# Side-chain swaps in a nanobody against usherin

An isoleucine on a beta strand offered a greasy foothold beside a glutamate and an arginine. This site belonged to the target, a fibronectin type-III domain of human usherin, and the binder was a nanobody. Every structure here was predicted, and every effect on binding was computed from those models rather than measured.

Target sequence: NMDSPTLQVTGSESIEITWKPPRNPNGQIRSYELRRDGTIVYTGLETRYRDFTLTPGVEYSYTVTASNSQGGILSPLVKDRTSPS

Starting nanobody: ELQLVESGGGLVQAGGSLTVSCAASGDLSRYNNVGWSRQAPGKERELVAEIIRGIGTLYADTVKGRFTISRDNAKNTLYLQMNSLKPEDTAMYYCAAYWLRGGRPKSHWGQGTQVTVSG

Predicted structure:
Amino acid sequence: NMDSPTLQVTGSESIEITWKPPRNPNGQIRSYELRRDGTIVYTGLETRYRDFTLTPGVEYSYTVTASNSQGGILSPLVKDRTSPS
Amino acid sequence: ELQLVESGGGLVQAGGSLTVSCAASGDLSRYNNVGWSRQAPGKERELVAEIIRGIGTLYADTVKGRFTISRDNAKNTLYLQMNSLKPEDTAMYYCAAYWLRGGRPKSHWGQGTQVTVSG
């Protein structure tokens, strides 16, 4: 299983997202996929992403998927709201 | 350019089954991920199932064992077989395809098909 990512609102147009690898990865992780409101915004091997050019005062939801040759693991959803402008 | 059109939604009783389909205007096998998401009123859109190129399938915990995603490459059609449906599965179901382009993911979405589970 996999913990939800950690969100830190860094301004009115940005949120920093960090996550941990799954506790029981069942093999070598081949990619992480970060989804914002269901749409993939990052794919790669890092465990952090800064999402910017967001709309001020808007709530965004994130999930992370960790994938390897055996399949994938989906984190629970978390959400936060950008600062007002 | 890729167009995705969902169909097969409708009203079904709790415990019942339904298959939704997604017809694509192009070759789905060329995309990194193809899958289904759903959104109920007042809730966040959530990933339901996806086929990950070179890896396999992924299911949300809430649908594992009940839903099956499949793809017919000859027909460029993606399917979601939903069994043992619950009222909590009521949502608009969207088909999506993703690829990496220049390091930035690109996504294509359909307009959705409504699934309503009564009882």

Numbering runs sequentially along each chain, not by an antibody scheme. In the starting model, that isoleucine, target Ile40, lay against binder Asn33 and Tyr98. The nanobody's CDR2 loop reached target Thr65, Ser67 and Gly72, while binder Glu50 and Glu44 formed salt bridges with target Arg35 and Lys79, respectively. Each mutant was compared with the baseline, the best design up to that point.

Mutant 1. Judged against the baseline, Ile55Val in CDR2 made no real change to predicted binding. Isoleucine had rested on target Ser67, and the shorter valine touched both Ser67 and Gly71. Elsewhere, binder Leu47 gained contact with target Leu74, while binder Trp109 lost its hydrogen bond to target Thr39. These shifts may have cancelled out, and the swap was not kept.

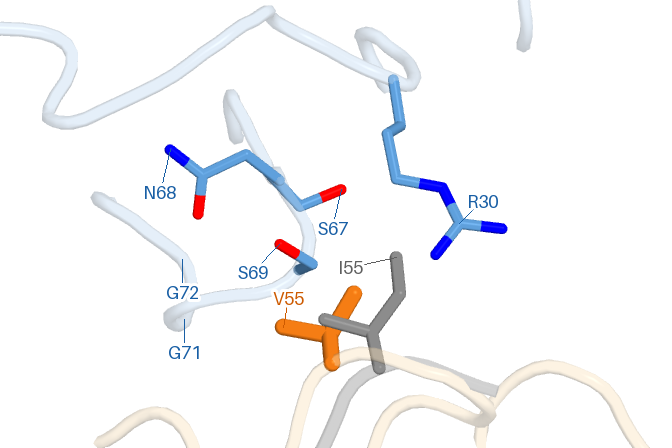
Ile55Val, with the old side chain gray, the new one orange, and target residues including Ser67 and Gly71 blue. Throughout, dashed lines are the polar contacts of just the one model drawn; the discussion ignores those that don't recur across predictions.

Mutant 2. Tyr98Ile in CDR3 was predicted to be unfavorable. Tyrosine had leaned on target Ile40, but with isoleucine the nanobody could not be placed reliably. A branched side chain was probably a poor substitute for a broad ring.

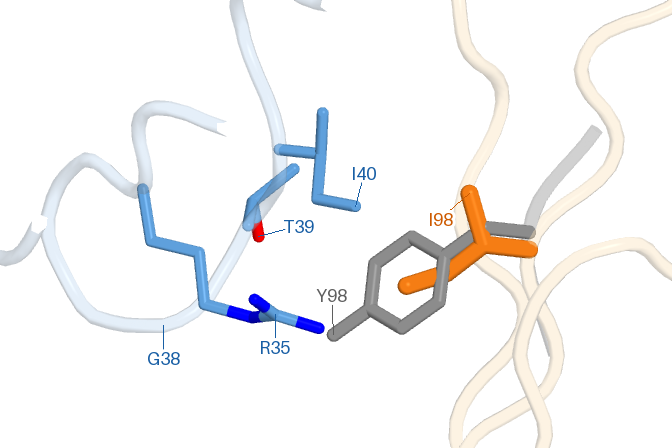
Tyr98Ile beside target Arg35, Gly38, Thr39 and Ile40.

Mutant 3. Pro105Glu in CDR3 underperformed the baseline in the predictions. Proline had no consistent target contact, and the mutant's placement was uncertain, so the contacts left this loss unexplained.

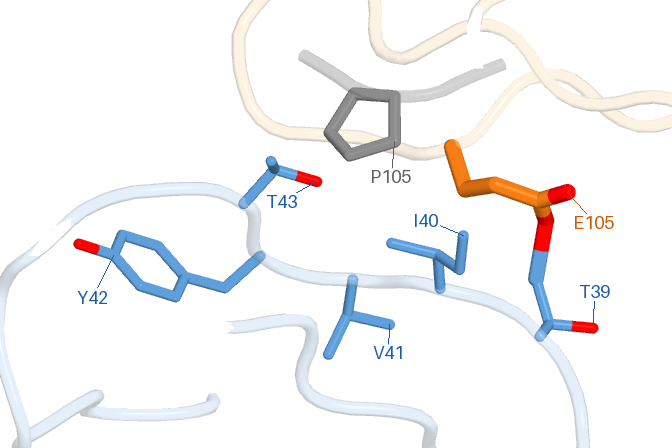
Pro105Glu with the target stretch from Thr39 to Thr43.

Mutant 4. With Tyr98Phe, modelled binding came out stronger, and this became the baseline. Both rings packed against target Ile40. Removing the hydroxyl may have suited that nonpolar neighbor while preserving the flat aromatic face.

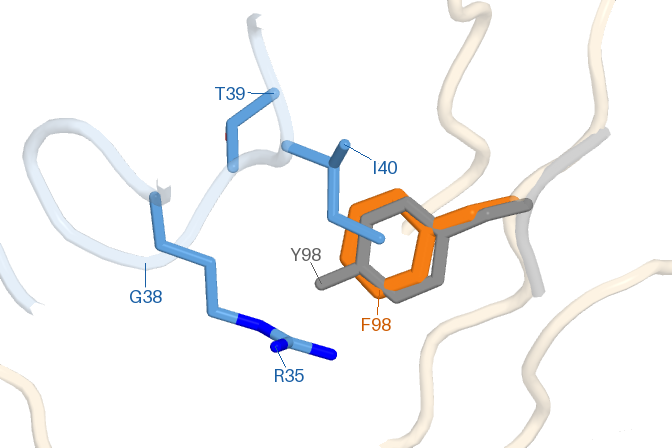
Tyr98Phe beside target Arg35, Gly38, Thr39 and Ile40.

Mutant 5. As for Phe98Leu, predicted binding suffered badly. The ring on target Ile40 was gone, and no dependable pose emerged. Together with the isoleucine result, this suggested that the position needed aromatic shape as well as hydrophobicity.

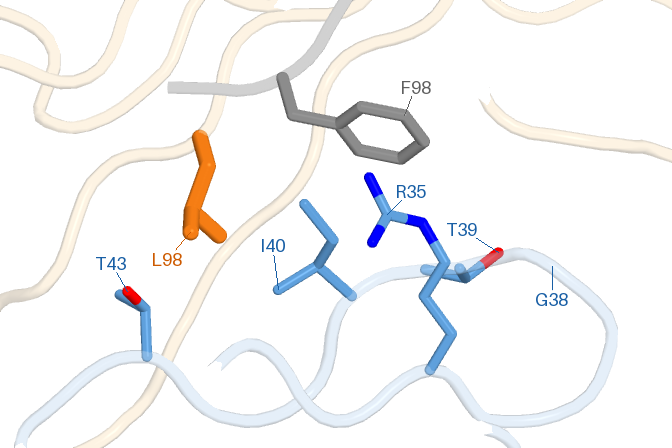
Phe98Leu near target Arg35, Thr39, Ile40 and Thr43.

Mutant 6. Compared with the baseline, Pro105Ala diminished computed binding. In the Phe98 background, proline sat against target Ile40 and Val41, whereas alanine only grazed Ile40. Proline's ring probably supplied both packing surface and loop stiffness, and lost stiffness could also account for the earlier glutamate result.

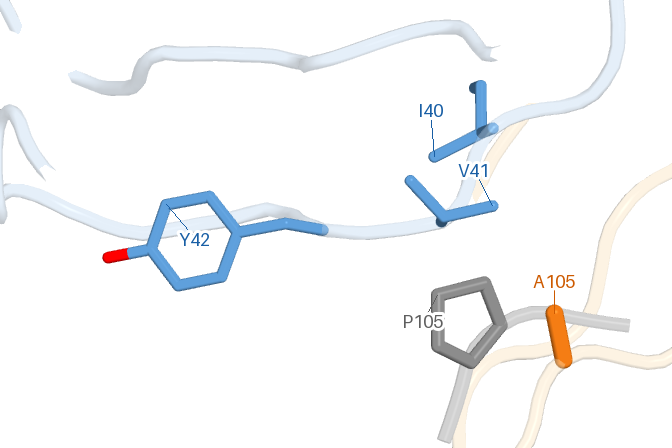
Pro105Ala beside target Ile40, Val41 and Tyr42.

Mutant 7. Asn33Val in CDR1 was strongly unfavorable in the model. Asparagine had hydrogen-bonded to target Glu33 and touched Ile40. Valine's side chain could offer no such bond, and the complex had no trustworthy arrangement.

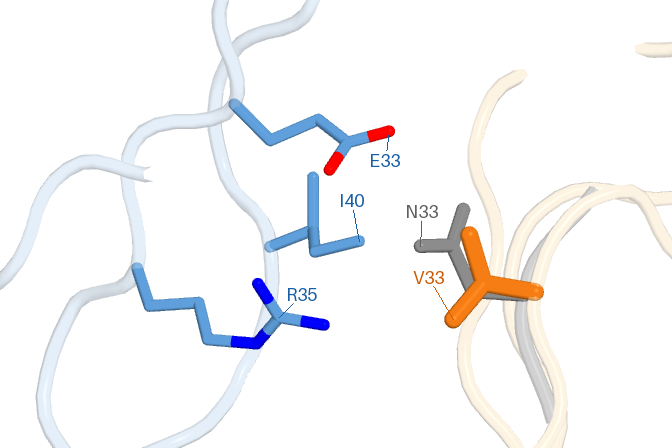
Asn33Val, laid onto the earlier design's pose, with target Glu33, Arg35 and Ile40.

Mutant 8. Asn33Met fell far short of the baseline in predicted binding. Methionine, though longer and more flexible than valine, also left the pose unresolved. A compact polar amide seemed a better match for the spot between target Glu33 and Ile40 than either nonpolar replacement.

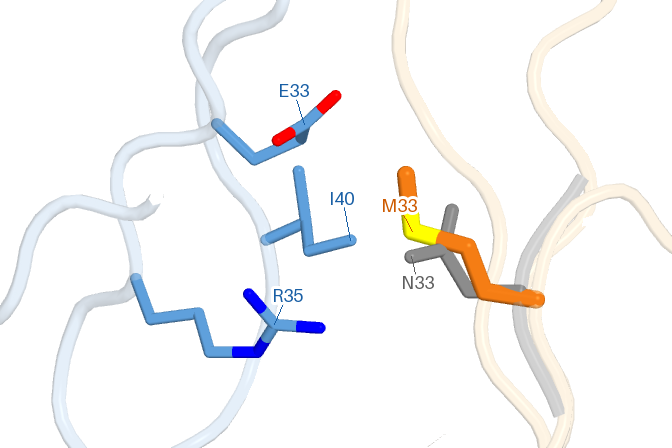
Asn33Met beside target Glu33, Arg35 and Ile40.

Mutant 9. With Leu58Lys in CDR2, computed binding came out much weaker. Leucine had covered target Thr65, Gly72, Ile73 and Leu74, while the lysine mutant could not be positioned with confidence. That uncharged patch presumably offered little compensation for burying a charge.

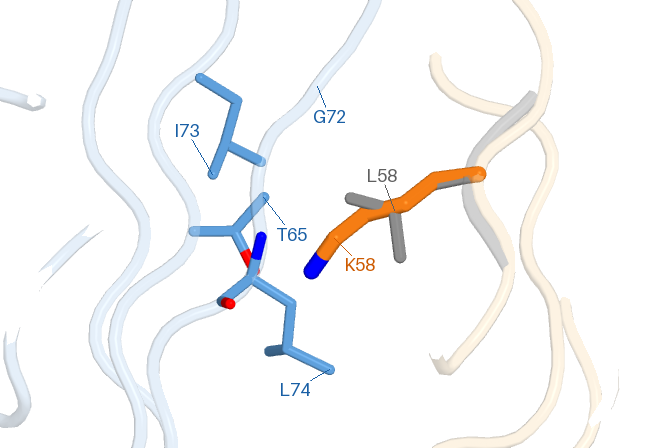
Leu58Lys, overlaid on the earlier design's pose, with target Thr65, Gly72, Ile73 and Leu74.

Mutant 10. In the case of Gly103Arg in CDR3, predicted binding improved greatly, and the swap joined the baseline. Neither residue held a steady contact with the target. However, binder Leu100 now packed against target Glu33 and Ile40, and binder Glu44 against target Ser61. Close approaches between like charges also disappeared, those of binder Glu44 to target Asp37 and binder Glu50 to target Glu33. The benefit looked indirect, perhaps because replacing a flexible glycine reshaped the loop.

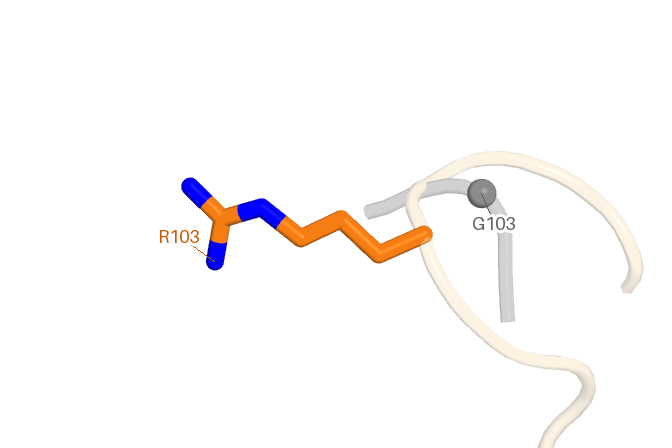
Gly103Arg, with no target residue near enough to be drawn.

Mutant 11. Judged against the new baseline, Leu58Phe reduced predicted binding. Phenylalanine kept leucine's contacts with target Thr65, Gly72 and Leu74 but missed Ile73. In the framework, binder Leu47 came off target Leu74 and binder Glu44 off target Ser61, suggesting that the bulky ring had nudged the nanobody aside.

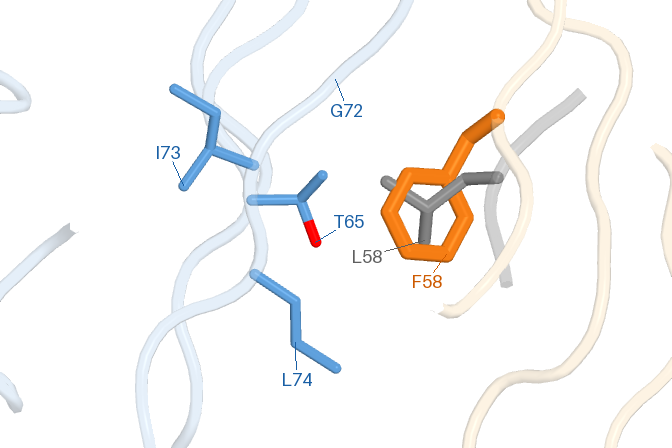
Leu58Phe beside target Thr65, Gly72, Ile73 and Leu74.

Mutant 12. Ile55Val, now alongside Phe98 and Arg103, was favorable in the predictions and was carried forward. In this background isoleucine had touched target Arg30, Asn68 and Gly71, while valine settled on Ser67 and Gly71. This time the swap cost no hydrogen bond elsewhere. Its value apparently depended on how the rest of the nanobody sat.

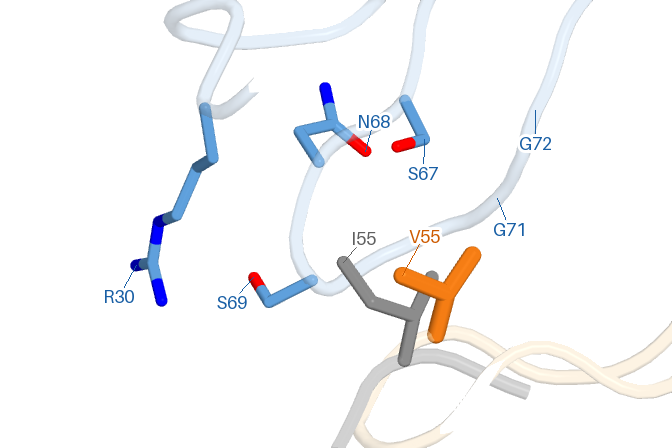
Ile55Val near target Arg30, Ser67, Asn68 and Gly71.

Mutant 13. Leu100Asn in CDR3 was predicted to underperform the baseline by a wide margin. Leucine had spanned target Glu33, Ile40 and Thr43, and asparagine held on to none of them. Binder Asn33 regained a hydrogen bond to target Glu33, but binder Glu50 also moved near that like charge. The lost packing probably mattered most.

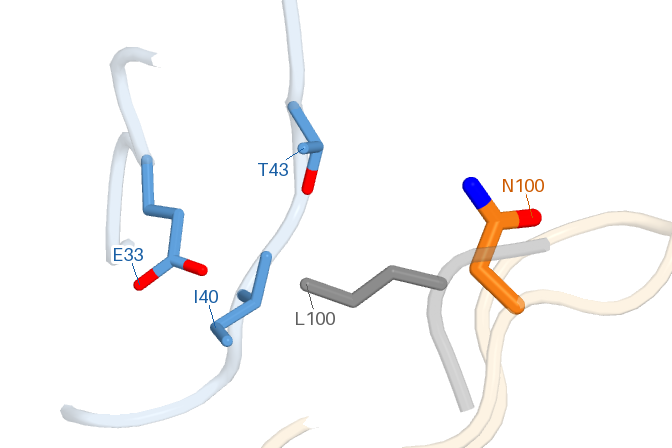
Leu100Asn with target Glu33, Ile40 and Thr43.

Mutant 14. With Gly56Ala in CDR2, modelled binding came out far weaker. Glycine had no lasting target contact, whereas alanine made a backbone-to-backbone hydrogen bond with target Asn68 and touched Gln70. Yet binder Val55, Leu58 and Leu100 lost their respective contacts with target Gly71, Ile73 and Glu33. The local gain seemed to come at the expense of the wider fit.

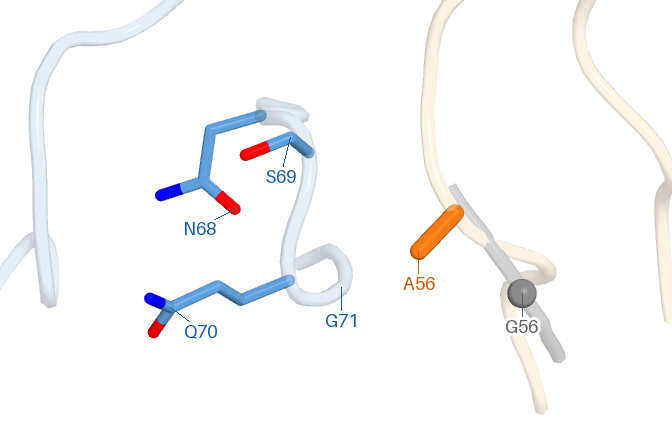
Gly56Ala beside target Asn68, Ser69, Gln70 and Gly71.

Mutant 15. As for Leu100Gln, computed binding suffered severely. Glutamine still reached target Thr43 but gave up leucine's contacts with Glu33 and Ile40. Both amides tried here thus pointed to a need for nonpolar bulk.

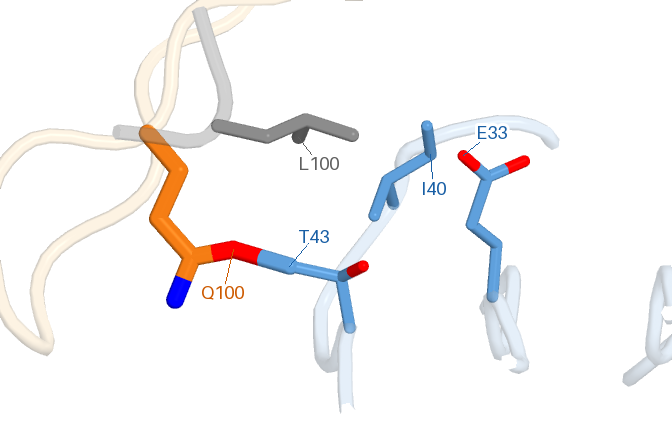
Leu100Gln with target Glu33, Ile40 and Thr43.

Mutant 16. Relative to the baseline, Leu58Met sharply diminished predicted binding. Like phenylalanine, methionine retained target Thr65, Gly72 and Leu74 but lost Ile73. Leucine's forked shape may have fitted best, although so small a contact change did not fully explain so large a drop.

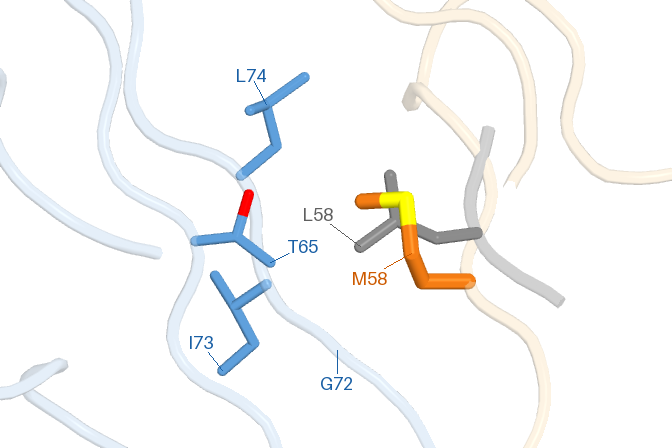
Leu58Met beside target Thr65, Gly72, Ile73 and Leu74.

Mutant 17. Val55Phe was predicted to be highly unfavorable. The ring kept target Ser67 and reached Arg30, Ser31 and Asn68, but it left Gly71, and binder Leu58 slipped off target Ile73. The extra bulk probably displaced CDR2.

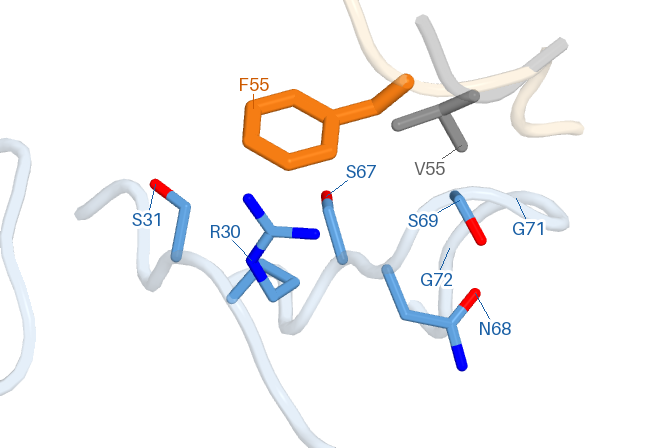
Val55Phe near target Arg30, Ser31, Ser67, Asn68 and Gly71.

The best design overall combined Ile55Val, Tyr98Phe and Gly103Arg. Its predicted binding was far better than that of the starting nanobody, and its interface was modelled with confidence.

Final nanobody: ELQLVESGGGLVQAGGSLTVSCAASGDLSRYNNVGWSRQAPGKERELVAEIIRGVGTLYADTVKGRFTISRDNAKNTLYLQMNSLKPEDTAMYYCAAFWLRGRRPKSHWGQGTQVTVSG

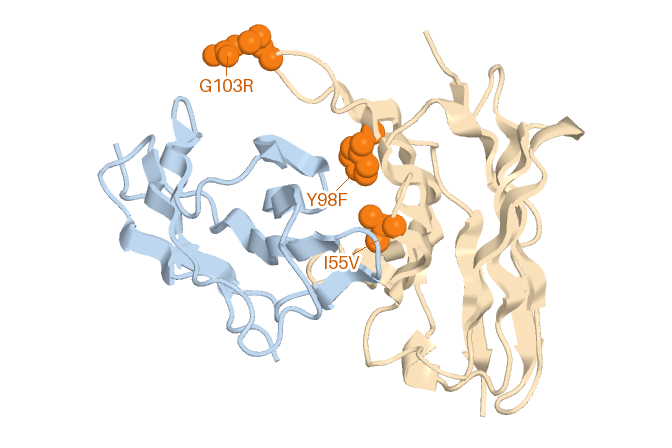
The final complex, with the target pale blue, the binder pale orange and the side chains changed from the start as orange spheres.

Around target Ile40, the predictions favored a nonpolar cluster from CDR3: a phenyl ring at binder position 98, leucine at 100 and proline at 105. Beside them, they preferred a small polar asparagine at binder position 33, even though its hydrogen bond was absent from the final model. Arginine at 103 helped without steadily touching the target. In CDR2, they favored a compact valine at 55 against target Ser67 and Gly71, glycine at 56, and leucine at 58 across target Thr65 and Gly72 to Leu74. The salt bridges from binder Glu44 and Glu50, and the hydrogen bond from binder Trp109 to target Thr39, also featured in the final model, though no swap tested them.

The changes to avoid, by these predictions, were losing the ring at binder position 98 or 105, putting nonpolar side chains at 33 or amides at 100, adding bulk at 55 or 56, and bringing charge or a different shape to 58. New local contacts did not pay when they disturbed the packing elsewhere.